# Minibinder replacements against a WXG100 family protein

The target is a WXG100 family type VII secretion target from an uncultured Microbacterium species.

Target sequence: MFDRIDVSLGAMMDAEKSLNDRAQGLEDRASDLADGIAALRATTSGEASDAAVRELQRARQTTLTHAQSLRSNATALESIASVYDQADLSGARAFGES

Starting minibinder, the first reference: DRLLERRERRIKRELRADMKRLKEAIERALEENPDITPETRELFLRLARLVLEDQDEFREVNLRVTLSNFREFFRFFYRRRRSRDGSAVRAAA

In silico complex, binder last:
């Protein structure tokens, strides 16, 4: 019982914010990738350059998928935090201040 | 945890394969375009670094805060508090 007091609603909300902040960073980097890819396409040509651009586009899509995974994890953490807050079962006597 | 280690190895293998393909494609593009401007060459290299940095950041965050890690996260903190303090319960965090 006492050990569960260390996992507070505030800590879960901080983790949720951190996940969303990191997802935003990945989305910003995906935008940087898109801008760089456009610049590369404007200045290069040929089969090898097209292949490199395709792999960079693939990396951009992967970065966006990763950002979505982090946002999905943040949503899952929000759901856990909501159940915790609603129930107020395990830490209420010590950490029910959120 | 065996599930966490298998997930980590799978993610690492997939990221390595993606980086290898990207690196080889960039090297080929640079070899086939010897007159490429220094600015474009640097752009290729900078974008590859950006991809690598994004992959490293995702790997670290994903392994620590997935849904299965939420269970291990709570279990770890629950156990650690009891084992570290033999007298008073610490109300930290």
């Amino acid at each position: 019982m006492f050990d569960r007091i260390d996992v507070s609603l505030g800590a879960m909300m901080d983790a949720e914010k951190s996940l969303n902040d990191r997802a935003q960073g990945l989305e910003d980097r995906a935008s940087d990738l898109a801008d760089g890819i456009a610049a590369l396409r404007a200045t290069t040509s040929g089969e090898a350059s097209d292949a490199a651009v395709r792999e960079l586009q693939r990396a951009r899509q992967t970065t966006l998928t990763h950002a979505q995974s982090l946002r999905s994890n943040a949503t899952a953490l929000e759901s856990i935090a909501s159940v915790y807050d609603q129930a107020d079962l395990s830490g209420a006597r010590a950490f029910g201040e959120s | 945890d065996r599930l966490l280690e298998r997930r980590e190895r799978r993610i690492k293998r997939e990221l390595r394969a993606d980086m290898k393909r990207l690196k080889e494609a960039i090297e080929r593009a640079l070899e086939e375009n010897p007159d490429i401007t220094p600015e474009t060459r640097e752009l290729f290299l900078r974008l590859a670094r950006l991809v690598l940095e994004d992959q490293d950041e995702f790997r670290e965050v994903n392994l620590r805060v997935t849904l299965s890690n939420f269970r291990e996260f709570f279990r770890f903190f629950y156990r650690r508090r009891r084992s570290r303090d033999g007298s008073a319960v610490r109300a930290a965090a």

All structures and outcomes here are computed predictions, and none has been confirmed by experiment.

## Trial 1: D18->Q

Q: In which direction does D18->Q move predicted binding?

A: Sharply upward. D18, in the binder's first helix, has no stable contact with the target. Q18 rests against target A59 and hydrogen-bonds to target T62, and the binder shifts position. Glutamine is one carbon longer than aspartate, which probably lets its polar tip reach the threonine hydroxyl. This variant becomes the reference.

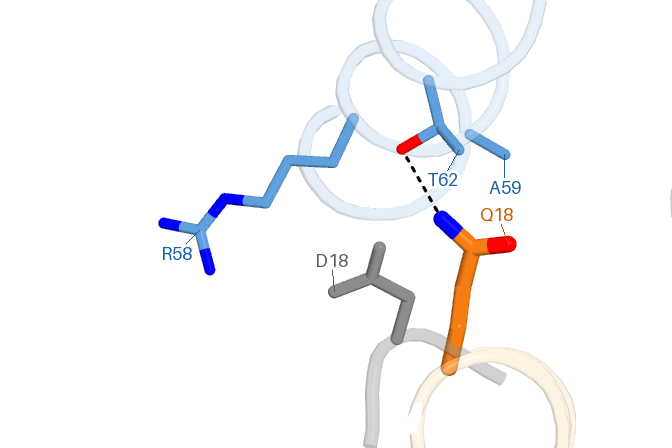
D18->Q, with the old side chain in gray, the new one in orange, and target R58, A59 and T62 in blue. Dashes in these pictures mark polar contacts in a single prediction; the description keeps to bonds found in a majority of the models.

## Trial 2: F76->V

Q: Following F76->V, how does the binder compare with the reference?

A: It is predicted to bind comparably. F76, in the binder's second helix, only grazes target I5, and the smaller valine has no lasting partner. The pose adjusts and binder D54 gains a hydrogen bond to target T63, without a net benefit. The reference stays.

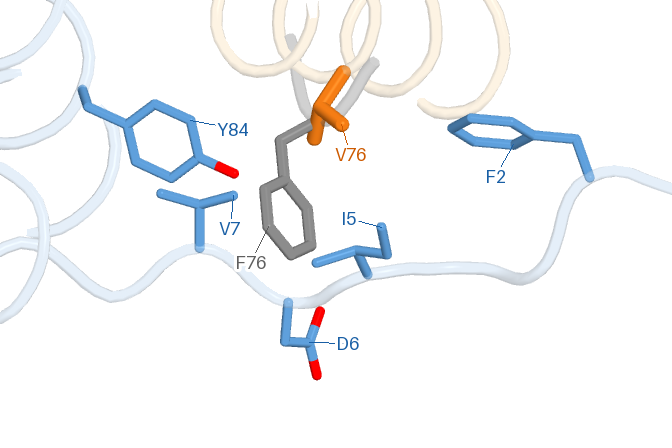
F76->V beside target F2, I5, D6, V7 and Y84.

## Trial 3: V89->A

Q: Does the V89->A variant lose affinity for the target?

A: No, predicted affinity is preserved. Shortening this binder loop residue removes its packing against target I5 and alters the pose, so that contact appears to be worth little. V89 is retained.

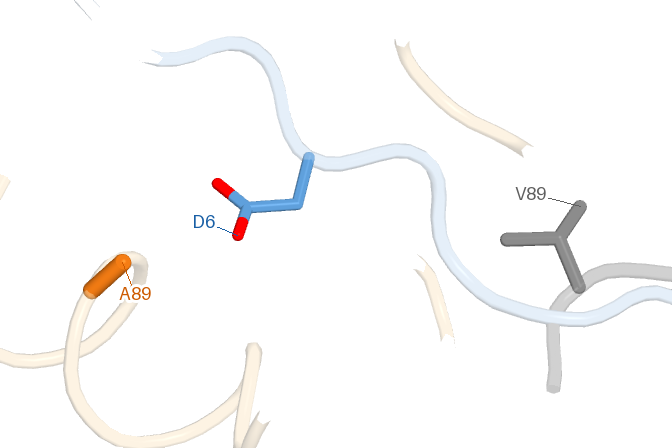
V89->A near target D6, with the old binder laid onto the new pose.

## Trial 4: S83->Y and R84->P

Q: What consequence do S83->Y and R84->P have for binding?

A: Essentially none is predicted. Both sit late in the binder's second helix. Neither serine nor tyrosine at 83 holds a target contact, and P84 gives up only a glancing touch on target R4. The pose moves, but the pair is not adopted.

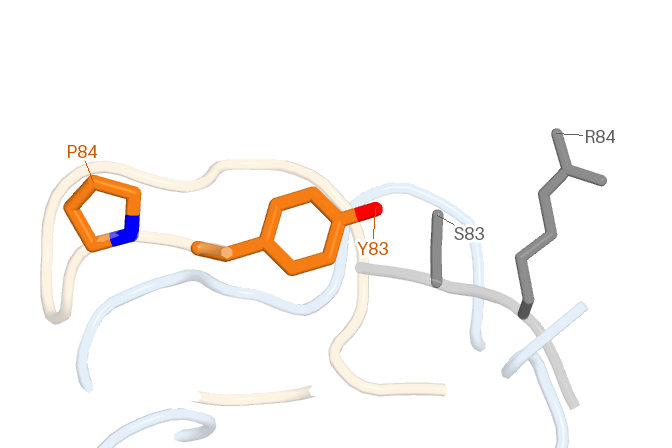
S83->Y and R84->P, with the old binder laid onto the new pose and no target residue close enough to draw.

## Trial 5: Q18->M and I36->E

Q: Should Q18->M with I36->E be adopted or avoided?

A: Avoided, as predicted binding drops steeply. In the reference, binder Q18 engages target A59 and T62, while binder loop residue I36 brushes target T44. The variant cannot be placed reliably, so its contacts are unknown. Methionine lacks glutamine's hydrogen-bonding amide, a plausible cause, but the new charge at 36 could also be responsible. The reference stays.

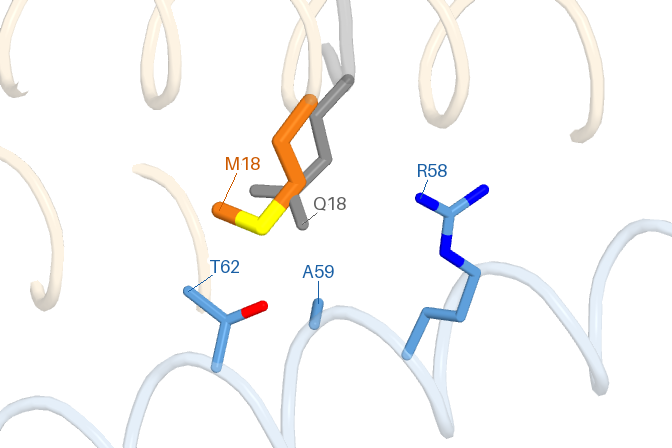
Q18->M beside target R58, A59 and T62.

## Trial 6: N33->D

Q: What is the net effect on binding of N33->D?

A: A predicted net gain. N33, in the loop between the binder's helices, hydrogen-bonds to target S49. D33 keeps that bond and also engages the serine's backbone. A carboxylate is a strong acceptor, which may suit the hydroxyl and backbone NH near the start of this target helix. As the pose shifts, binder F44 gains packing against target L56. This becomes the reference.

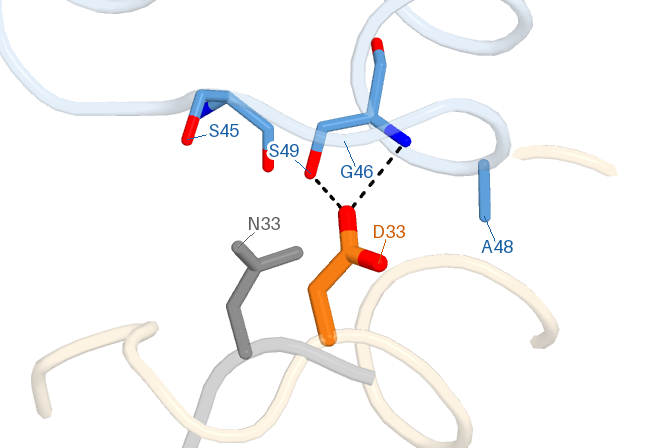
N33->D beside target S45, G46, A48 and S49.

## Trial 7: Y78->L

Q: Which way, if any, does Y78->L move binding?

A: Neither way, by prediction. At this position in the binder's second helix, neither side chain steadily touches the target. A change of pose brings binder F76 against target I5, to no evident advantage. Y78 is retained.

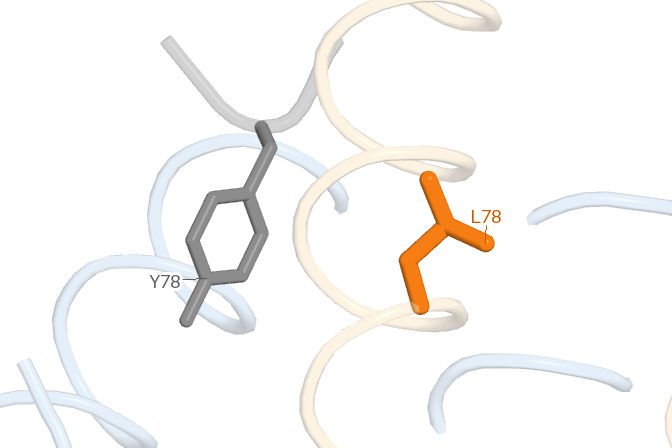
Y78->L, with the old binder laid onto the new pose and no target residue close enough to draw.

## Trial 8: R21->D

Q: Following R21->D, how does the binder compare with the reference?

A: It is predicted to bind worse. R21, in the binder's first helix, forms a salt bridge with target E55. Aspartate puts a negative charge beside that glutamate, likely turning attraction into repulsion. Packing is also lost between binder Q18 and target T62, and between binder V65 and target L19. R21 is retained.

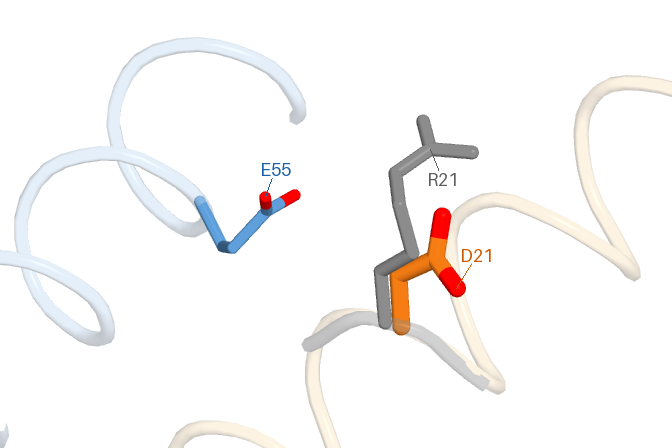
R21->D beside target E55.

## Trial 9: Q18->E, L52->A, V61->I and F77->A

Q: Does combining Q18->E, L52->A, V61->I and F77->A cost affinity?

A: No, modelled affinity is preserved. Binder E18 keeps glutamine's contacts with target A59 and T62 and adds a hydrogen bond to the A59 backbone. This suggests that the original aspartate was limited more by length than by charge.

In the binder's second helix, I61 meets target R22 and L70 as valine does, while positions 52 and 77 remain unengaged. Binder E57 loses its salt bridge to target R22, and binder R21 nears the like-charged target R58, so gains and losses may cancel. The reference stays.

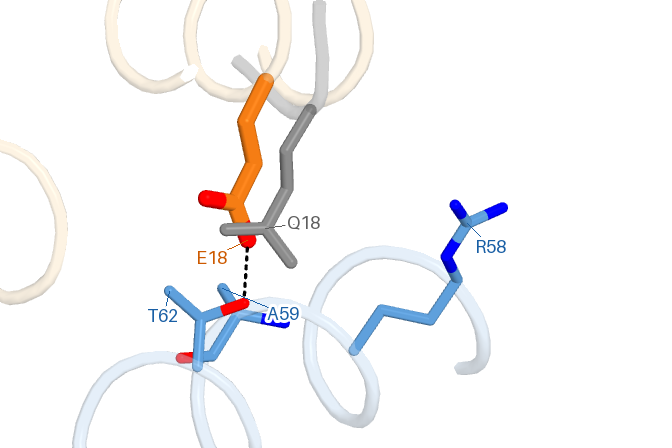
Q18->E beside target R58, A59 and T62.

## Trial 10: V65->A, S68->Y, R79->A and S83->R

Q: What do V65->A, S68->Y, R79->A and S83->R together do to binding?

A: Predicted binding becomes stronger. All lie in the binder's second helix. Position 65 trades packing against target L19 for a backbone hydrogen bond to target N73, and the previously unengaged position 68 also bonds to N73 through its backbone. Positions 79 and 83 have no stable partner before or after.

Binder T66 settles against target S69 and L70, while some contacts with target R22, R29 and T62 lapse. The helix may simply sit better in its new pose, but no single replacement can be credited. All four enter the reference.

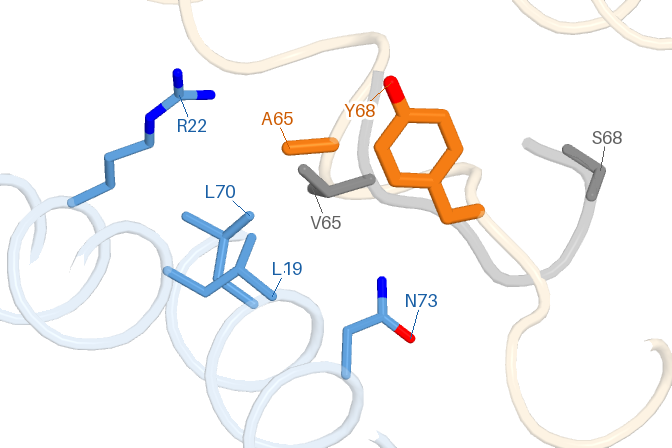
V65->A and S68->Y beside target L19, R22, L70 and N73.

## Trial 11: F73->V and F77->Y

Q: Should F73->V with F77->Y be adopted or avoided?

A: The prediction is neutral. Neither position in the binder's second helix holds a target contact, before or after. The altered pose adds packing against target L19, R29 and L70, but binder D33 loses its bond to the backbone of target S49, possibly offsetting this. The reference stays.

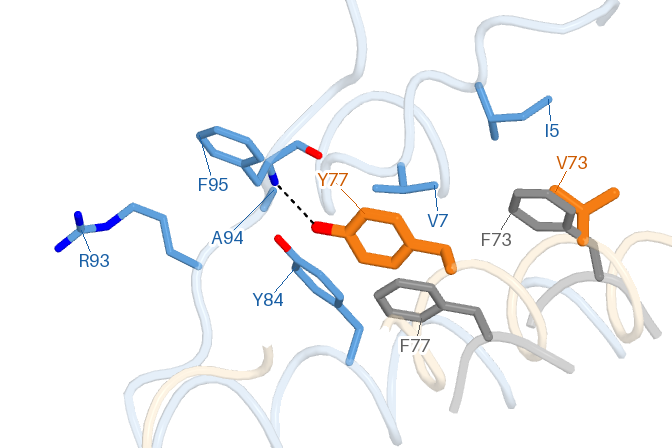
F73->V and F77->Y near target I5, V7, Y84 and F95, with the old binder laid onto the new pose.

## Trial 12: Q18->G, F44->I, Y68->F and F77->Q

Q: What is the net effect of Q18->G, F44->I, Y68->F and F77->Q?

A: A large net loss in predicted binding, with no trustworthy placement of the binder. Glycine at 18 removes the side chain that bonds to target T62 and tends to weaken helices. In the binder's second helix, isoleucine may not fill the space F44 occupies among target L40, T44, S49, A52 and L56. In the reference, binder Y68 bonds to target N73 through its backbone, and F77 is unengaged. The individual effects cannot be separated, and none of the replacements is kept.

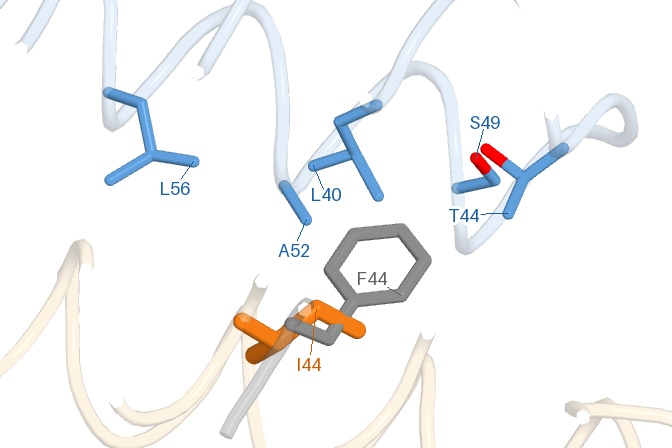
F44->I among target L40, T44, S49, A52 and L56.

## Trial 13: F76->I

Q: In which direction does F76->I move binding?

A: Computed binding stays about level. In this reference, binder F76 has no consistent target contact, and isoleucine makes none either. The pose shifts and binder N62 meets target L70, apparently to little effect. F76 is retained.

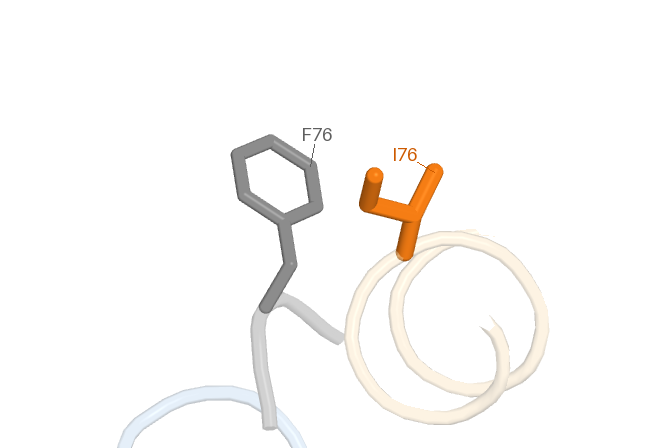
F76->I, with the old binder laid onto the new pose and no target residue close enough to draw.

## Trial 14: N69->I and E72->A

Q: Following N69->I and E72->A, how does the binder compare with the reference?

A: It is predicted to bind better. Polar N69 and E72, in the binder's second helix, have no stable target partners. With the pose shifted, I69 lies against target N73, A76 and L77, and A72 against target V7 and I80. Nonpolar side chains probably suit this largely hydrophobic patch, although neither replacement is tested alone. Binder L15 also gains packing against target H66, while binder A65 and T66 lose the contacts gained in trial 10. This becomes the reference.

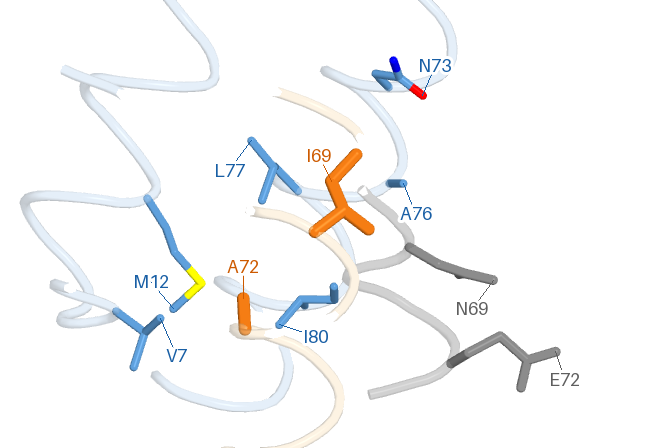
N69->I and E72->A near target V7, M12, N73, A76, L77 and I80, with the old binder laid onto the new pose.

## Trial 15: T40->D

Q: Does the T40->D variant lose affinity for the target?

A: No, affinity is expected to hold. T40, early in the binder's second helix, hydrogen-bonds to target T43. Aspartate preserves the bond and adds packing against target L40 and T44. Farther along, binder Y68 and A72 lose packing against target D6 and V7 respectively, perhaps balancing the gain. T40 is retained.

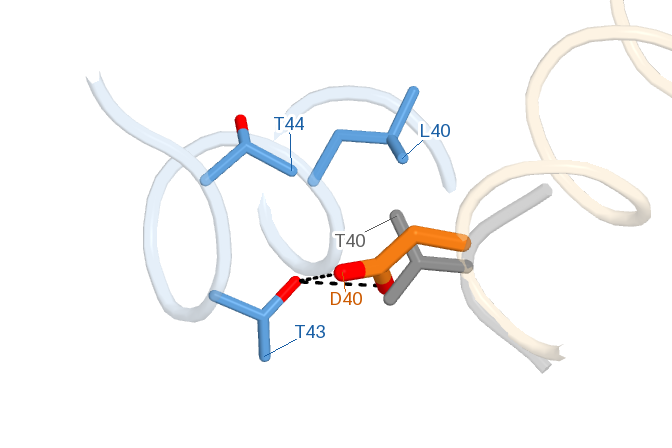
T40->D beside target L40, T43 and T44.

## Trial 16: T40->D and F77->G

Q: What consequence does pairing T40->D with F77->G have for binding?

A: Predicted binding is about unchanged. Binder D40 makes the same contacts as in trial 15, and binder position 77 has no lasting partner with or without its ring. Binder F76 exchanges target V83 for V7, which binder A72 releases. The F77 side chain thus seems to matter little here. The reference stays.

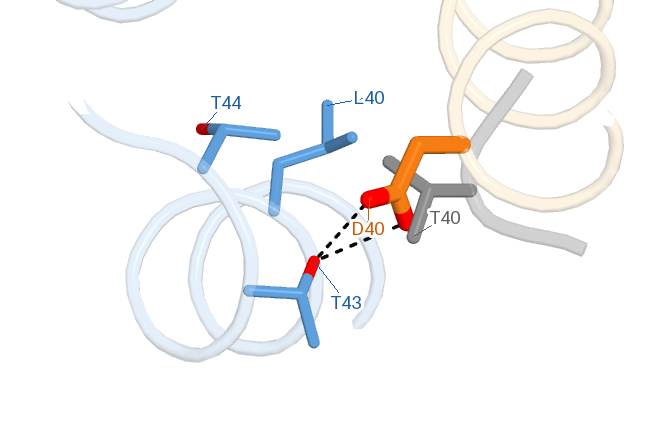
T40->D in the paired variant, beside target L40, T43 and T44.

## The resulting design

The best design comes from trial 14 and is predicted to bind far better than the start, with a confidently modelled interface. It carries D18->Q, N33->D, V65->A, S68->Y, N69->I, E72->A, R79->A and S83->R.

Final sequence: DRLLERRERRIKRELRAQMKRLKEAIERALEEDPDITPETRELFLRLARLVLEDQDEFREVNLRATLYIFRAFFRFFYARRRRRDGSAVRAAA

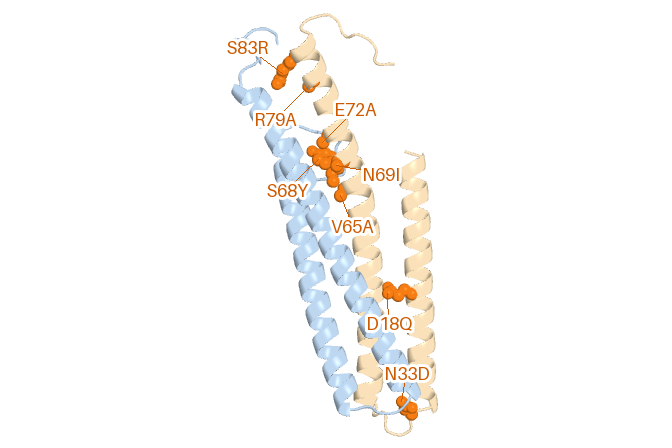
The whole final complex, with the target pale blue, the binder pale orange and side chains that differ from the start as orange spheres.

## What this target wants from a binder

The predictions favor well-matched polar groups along the binder's first helix and the loop after it. Position 18 suits a side chain long enough to hydrogen-bond to target T62, such as glutamine or, apparently, glutamate. Arginine at 21 complements target E55, and aspartate at 33 engages target S49.

In the modelled second helix, hydrophobic L43, F44, L47, V51, F58 and V61 cover a strip including target L33, L40, L56 and L70, while binder D54 and E57 pair with the target's arginines. None of these is tested alone. Farther along, the predictions favor nonpolar residues at binder 69 and 72, facing target V7, L77 and I80. They also favor the combination containing small A65 and aromatic Y68, which ends up against target F2, V7, M12 and L77.

The predictions argue against aspartate at binder 18 or 21, and against the combinations that put methionine or glycine at 18, one of which also shrinks F44. The replacements tried at binder 40, 73, 76 to 78, 84 and 89 offer no predicted gain, even where they add contacts.